The target was a protein phosphatase from Paracoccaceae, possibly a single domain of it: MTHVGHVRERNEDAILLDPTGELWAVADGMGGYGHGDVAASIVIDNLTLIEDADQPEARLEQQITAANAEIYDRARRAGQTMGTTIVASMILGDVAHLAWVGDSRIYLLRDGRLSQLSKDHSVVQEMIDGGLISKEDARHHPDRNIVTRALGVGPTVDVSFATLPMRDGDRILLCSDGLTACLTDADIAQIMEKQADLDEIASELVQRTLDLGAPDNVSLIIVSAAKG

The starting design was an 88-residue minibinder: MVEILEDPDNPGELVLVYERPPREGSRFRPAVAAVQRRELPDGEPALLTATLRLDPSPGGSHYRVTVRFSGVDEAERERFLRRLRRRA

Predicted complex (target, then binder):
Amino acid sequence: MTHVGHVRERNEDAILLDPTGELWAVADGMGGYGHGDVAASIVIDNLTLIEDADQPEARLEQQITAANAEIYDRARRAGQTMGTTIVASMILGDVAHLAWVGDSRIYLLRDGRLSQLSKDHSVVQEMIDGGLISKEDARHHPDRNIVTRALGVGPTVDVSFATLPMRDGDRILLCSDGLTACLTDADIAQIMEKQADLDEIASELVQRTLDLGAPDNVSLIIVSAAKG
Amino acid sequence: MVEILEDPDNPGELVLVYERPPREGSRFRPAVAAVQRRELPDGEPALLTATLRLDPSPGGSHYRVTVRFSGVDEAERERFLRRLRRRA
């Protein structure tokens, strides 16, 4: 057994809302004694350094890898484990540029269908990809919380990317695993497709996690593309 | 540039208002909502909420951006403002 299944005692998530750069992110920090908060803050602070970039993927990679190195160095100096996931969306023109490390997720709701745009960097995702277990079986697998990539664990990190040409009415969801541990994709889709204000939808997602025996922390961002 | 307002009907809510030019090449005005449920150091649950809206100016030359959030403490407020100012 190499995974530590301790329950978090503090809020170790961070979010970024940056309307000037159309940059949104969720970081889910890992590490006891507040070290997860430090790691999450480092990646969020690095992302704020992106200015009007004409190469969003390159800028996201630059700042996420810089954050990885900074977290790694701090962990070594402190003699402590610290790390974080990241999911980020940066919009240039009508294209969302997505980046992730870890098992936080990016979803798209389009035409009444919810699909996951990211692919989890997790042990159970590797098992799914190898045909060893189903996605449904993964939800309850003993190793469901073990990530295969996180910021700050090693001196380098491989960041995953995707692009999304946006359409009118798209809703993008960035979320930490506190949401997905409680709600299935079908549960999320049912709420996300409602014709309600975005803040009501976001609040309902969180309330449903509470009703289902809530994790300690849940963080999410919904971005809706509306034709202007 | 950035206007910080307090809503008298919702004490503790932070409203940031600023203006920006239309983003070149985009046909969309994003709307954003964020919610974070957290556990405070004393063990009490807390709910941070935030919304972002963009409204065209009366003259059409720029957008008015309104960011409204609540449930933040002073340190979080300063961190959030610092991030916004860094980008502006």

The site centred on the target strand spanning Val218 to Ala225, which paired with the binder's third strand through backbone hydrogen bonds. Binder Phe28 lay among target Asp94, Met166 and Ala225, while the binder's helix reached target Asp18, Asp45 and Thr48. All structures and binding outcomes described here were computed, not measured.

The first mutant, G25A+R83V, altered binder Gly25, which grazed target Gly93 and Asp94, and the helical Arg83, which touched target Ile44 and Thr48 and formed a salt bridge with Asp45. Carrying both changes, the binder was predicted to match the starting design, which remained the current lead. Val83 met target Pro19 and Thr48, perhaps offsetting the lost bridge with nonpolar contact.

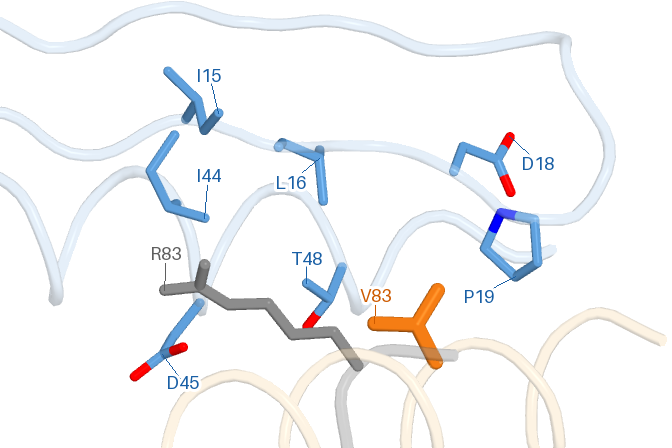
R83V near target Pro19, Asp45 and Thr48, with the old side chain in gray, the new one in orange and target residues in blue. Throughout, dashed lines are the polar contacts of just the one model drawn; the text counts only contacts that most of the models share.

A31S changed a third-strand residue whose backbone hydrogen-bonded to target Ser224. Predicted affinity was higher, and this mutant became the current lead. Ser31 kept the same backbone bond and added no evident interaction, so the contacts did not explain the gain.

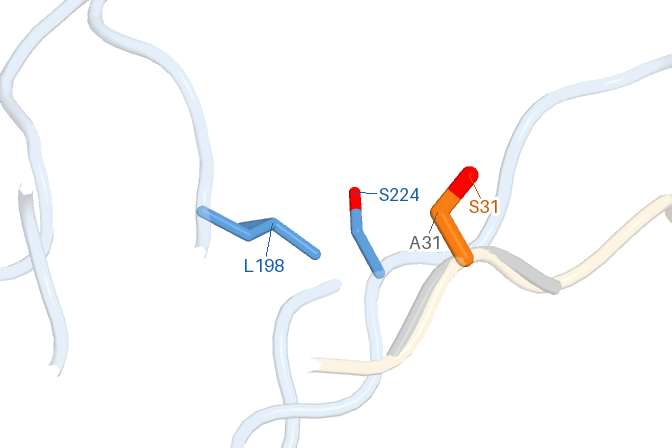
A31S beside target Leu198 and Ser224.

Further along that strand, Q36N shortened an amide that hydrogen-bonded to target Ser219 and the backbone of Asp13. The change appeared to improve modelled binding and was carried forward. Asn36 kept the Ser219 bond and rested against target Ile15, suggesting that the shorter amide fitted this spot more closely.

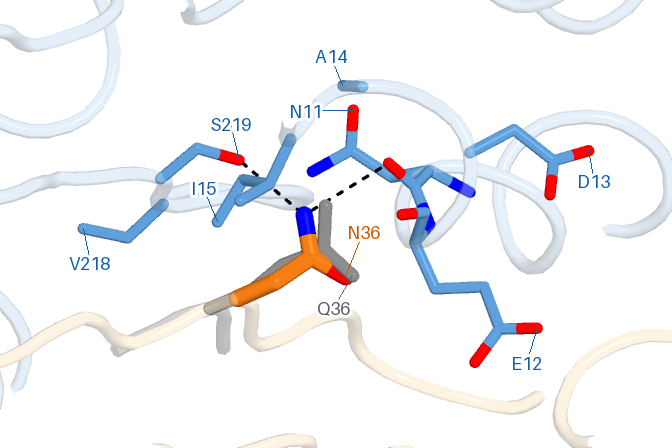
Q36N with target Asp13, Ile15 and Ser219.

R27Y+E76H replaced the binder's loop residue Arg27, which bridged to target Asp94 but lay near the like-charged Lys227, and its helical Glu76, which sat against target Glu12. The pair seemed to hurt predicted binding and was dropped. Tyr27 kept only a backbone bond to target Gly228, while His76 still touched Glu12. Losing the salt bridge may have outweighed the relief of both repulsions.

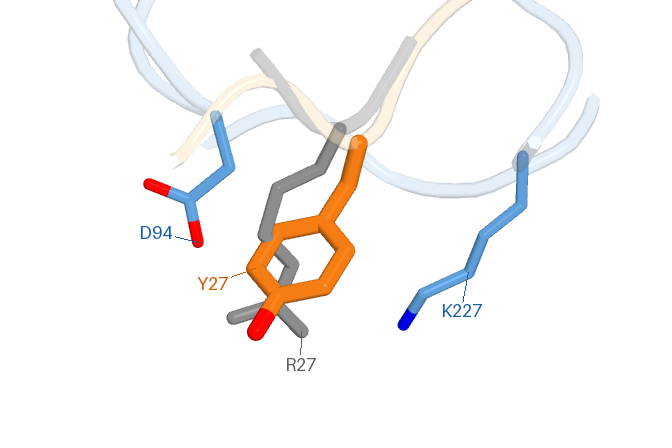
R27Y near target Asp94 and Lys227.

R87N removed a helical arginine that bridged to target Asp18 and hydrogen-bonded to the backbone of Thr48 and Ile50. Modelling suggested that the binder retained its affinity, and the current lead stood. Asn87 made no lasting contact, so these bonds at the binder's tip probably contributed little net energy.

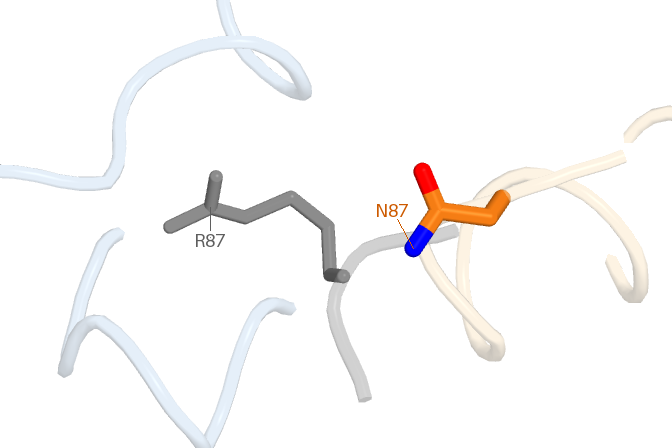
R87N, with the old binder laid onto the new pose and no target residue close enough to be drawn.

S31A+N36L restored alanine opposite target Ser224 and replaced the binder asparagine that engaged target Ile15 and Ser219. Adding these changes was expected to weaken binding, and neither was kept. Ala31 preserved the backbone pairing, but Leu36 lay against target Asp13 and Ser219 without a side-chain hydrogen bond. Leucine plausibly suited these polar neighbours poorly, although undoing A31S could also account for the loss.

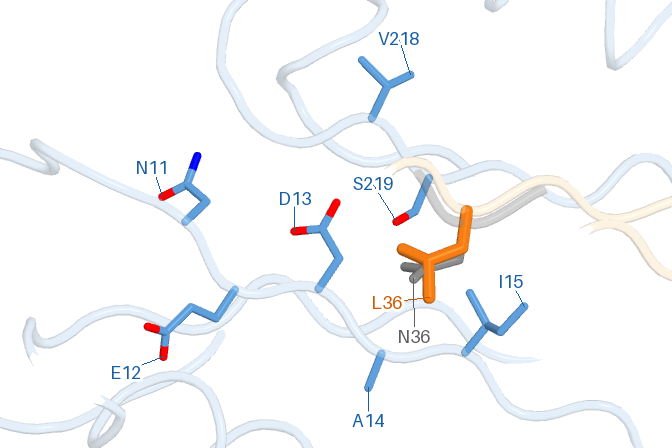
N36L among target Asp13, Ile15 and Ser219.

R20P+R37K altered binder Arg20, a second-strand residue then without stable target contact, and Arg37, which touched target Leu210 and paired with the backbone of Val218. With both changes, the computed interaction was far weaker than that of the current lead, and the mutant was discarded. Lys37 kept the pairing and even added bonds to the backbone of target Pro215 and Asp216. Pro20 made no steady contact, but proline lacks a backbone NH and may have distorted its strand; the two effects were not separated.

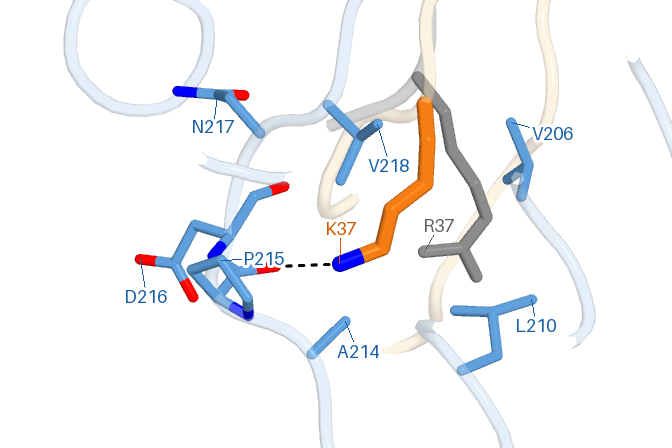
R37K with target Leu210, Pro215, Asp216 and Val218.

P41H changed a binder loop residue that had no persistent contact with the target. Predicted affinity was similar, leaving the current lead in place. His41 was equally unengaged, as might be expected outside the interface.

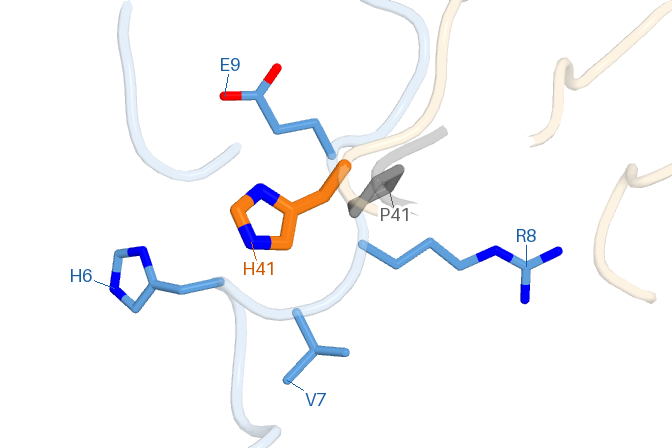
P41H with target His6, Val7, Arg8 and Glu9.

R38M+E39L acted at the end of the binder's third strand, where Arg38 touched target Asn11 and Asn217 and Glu39 made a backbone bond to Asp216. The pair appeared to impair modelled binding and was set aside. Met38 touched only Asn217, to which the backbone bond of Leu39 also shifted. Two hydrophobic side chains were probably a poor match for these polar target loops.

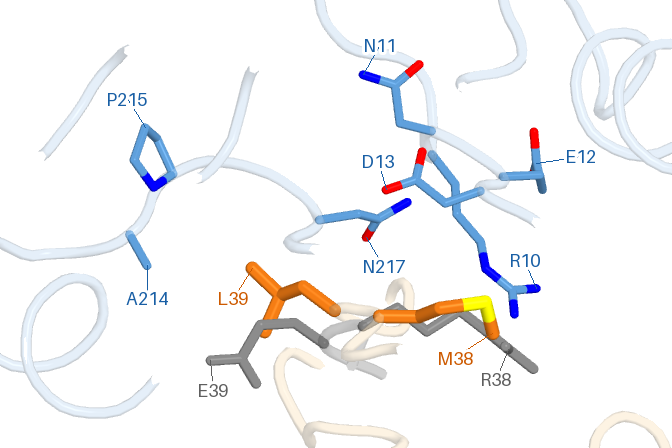
R38M+E39L near target Arg10, Asn11 and Asn217.

R79L replaced a binder helix residue that bridged to target Asp13 while lying close to Arg10. The change seemed not to matter for predicted binding and was not retained. Leu79 only brushed target Ser41; removing an attraction and a repulsion together may have left the balance unchanged.

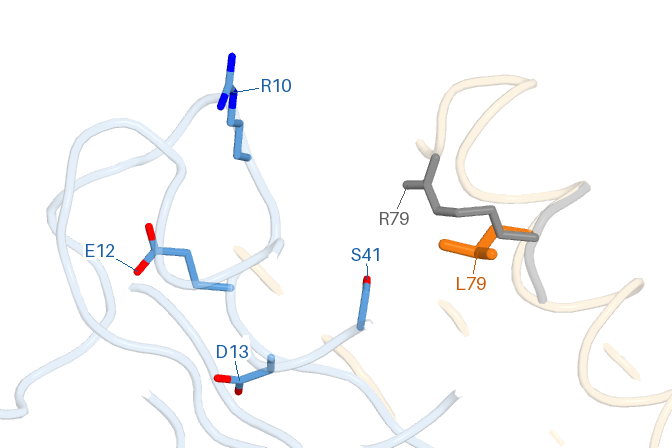
R79L near target Arg10, Asp13 and Ser41.

R27F+E76Q returned to the binder arginine paired with target Asp94 and the glutamate beside target Glu12. In the model the binder lost affinity, so the current lead was kept. Phe27 leaned on target Lys227 and reached Asp94 only through its backbone, while Gln76 lost contact. As with tyrosine, the missing positive charge was a plausible cause, though again confounded by a second change.

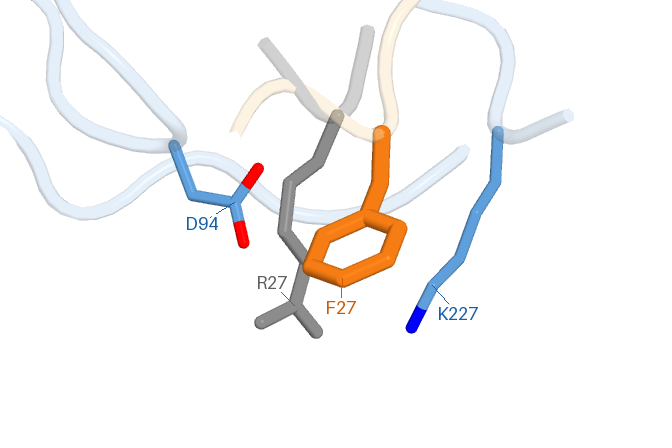
R27F beside target Asp94 and Lys227.

V35I+L52Q altered binder Val35, which faced Ala202 and Val206 on a target helix, and the fourth-strand Leu52, which touched target Pro19. Together the changes were expected to tighten binding, and this mutant became the current lead. Ile35 extended its contact to target Ser203, while Gln52 met target Leu17 and hydrogen-bonded to Trp24 and the backbone of Asp18. Binder Arg20 also bridged to target Glu22. Fuller packing and new polar bonds may both have helped, but neither change was tested alone.

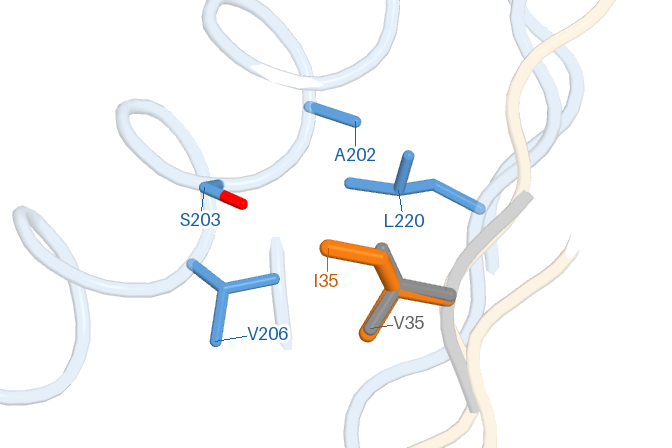
V35I against target Ala202, Ser203 and Val206.

P30F replaced the proline just before the binder's third strand, which rested on target Trp24. The resulting interaction was predicted to be far weaker than that of the current lead, and proline was kept. Phe30 nevertheless reached target Glu22, Ile91, Val223 and Ala225 as well as Trp24. The larger ring may have crowded the site, or proline's rigidity may have been needed to shape the entry into the strand.

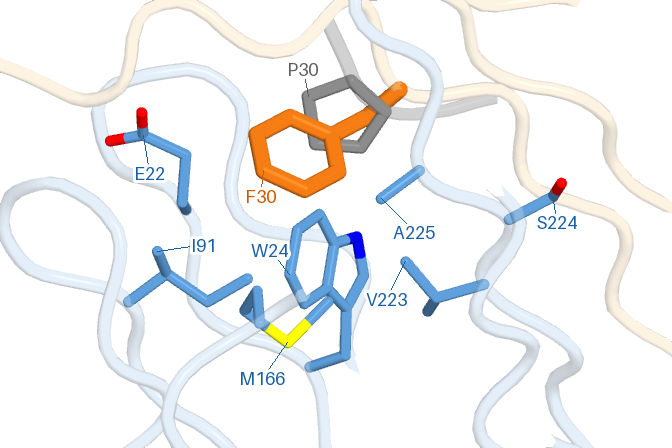
P30F among target Glu22, Trp24, Ile91, Val223 and Ala225.

R27V changed only the binder arginine that bridged to target Asp94. Computed affinity was lower, and the change was rejected. Val27 touched target Gly93 and Asp94 and kept the backbone bond to Gly228, but could form no salt bridge. This isolated change supported the inference that arginine's charge mattered here.

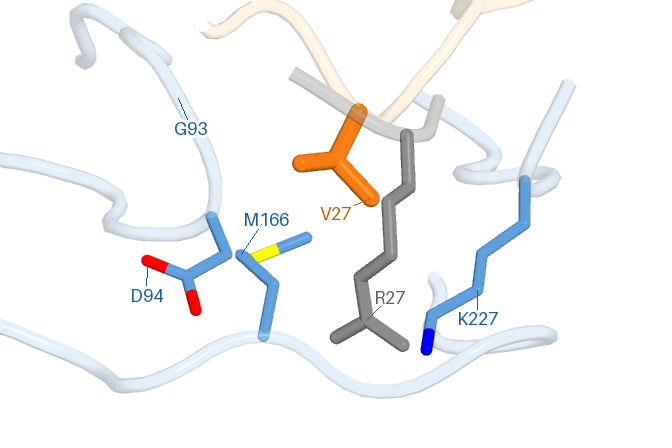
R27V near target Gly93, Asp94 and Lys227.

R27E+E39Y reversed that charge opposite target Asp94 and replaced binder Glu39, whose backbone now bonded to target Arg10 and Asn217. The pair appeared to impair predicted binding and was not adopted. Tyr39 kept those bonds and added one to the backbone of target Ala214. Glu27 bridged to target Lys227 but placed a negative charge near Asp94, probably an unfavourable exchange, although a cost from Tyr39 could not be excluded.

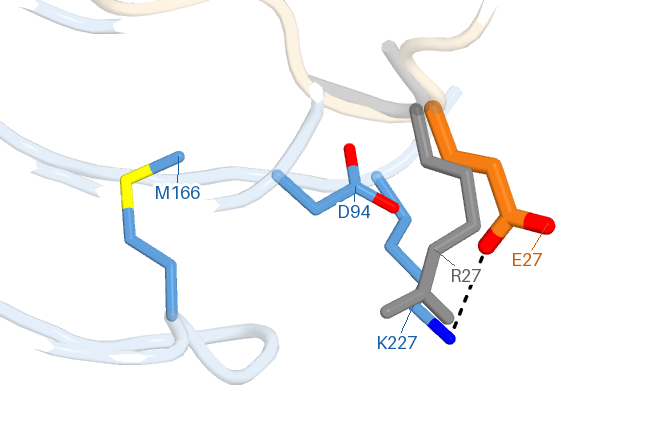
R27E with target Asp94 and Lys227.

The best design overall was A31S+V35I+Q36N+L52Q, predicted with a confident interface to bind far better than the starting design: MVEILEDPDNPGELVLVYERPPREGSRFRPSVAAINRRELPDGEPALLTATQRLDPSPGGSHYRVTVRFSGVDEAERERFLRRLRRRA

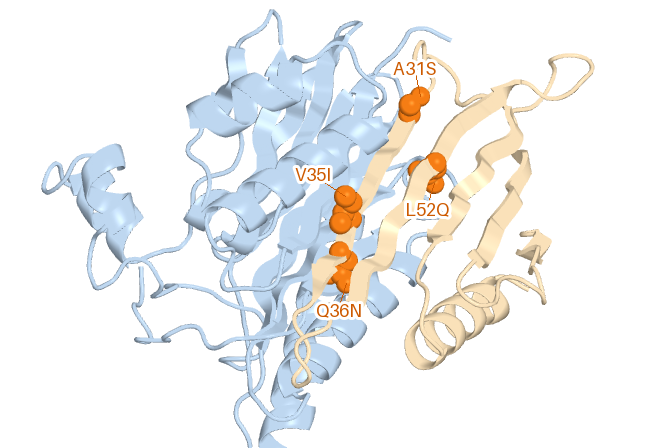
The final complex, with the target in pale blue, the binder in pale orange and the side chains that differ from the start as orange spheres.

Taken together, the predictions favoured a binder that paired its backbone with target Val218 to Ala226 and placed closely fitting side chains along that strand. In the binder, this meant serine at 31, a short amide at 36 for target Ile15 and Ser219, and, as a pair, isoleucine at 35 against the target helix with glutamine at 52 near target Trp24. The preceding binder loop did best with arginine at 27 facing target Asp94 and proline at 30, while Phe28 stayed in its pocket but was never varied. Binder positions 41, 79, 83 and 87 tolerated the changes tried. The predictions argued against a bulky ring at 30 or loss of the positive charge at 27 and, less conclusively, against proline at 20 combined with lysine at 37, or hydrophobic side chains at 36, 38 and 39.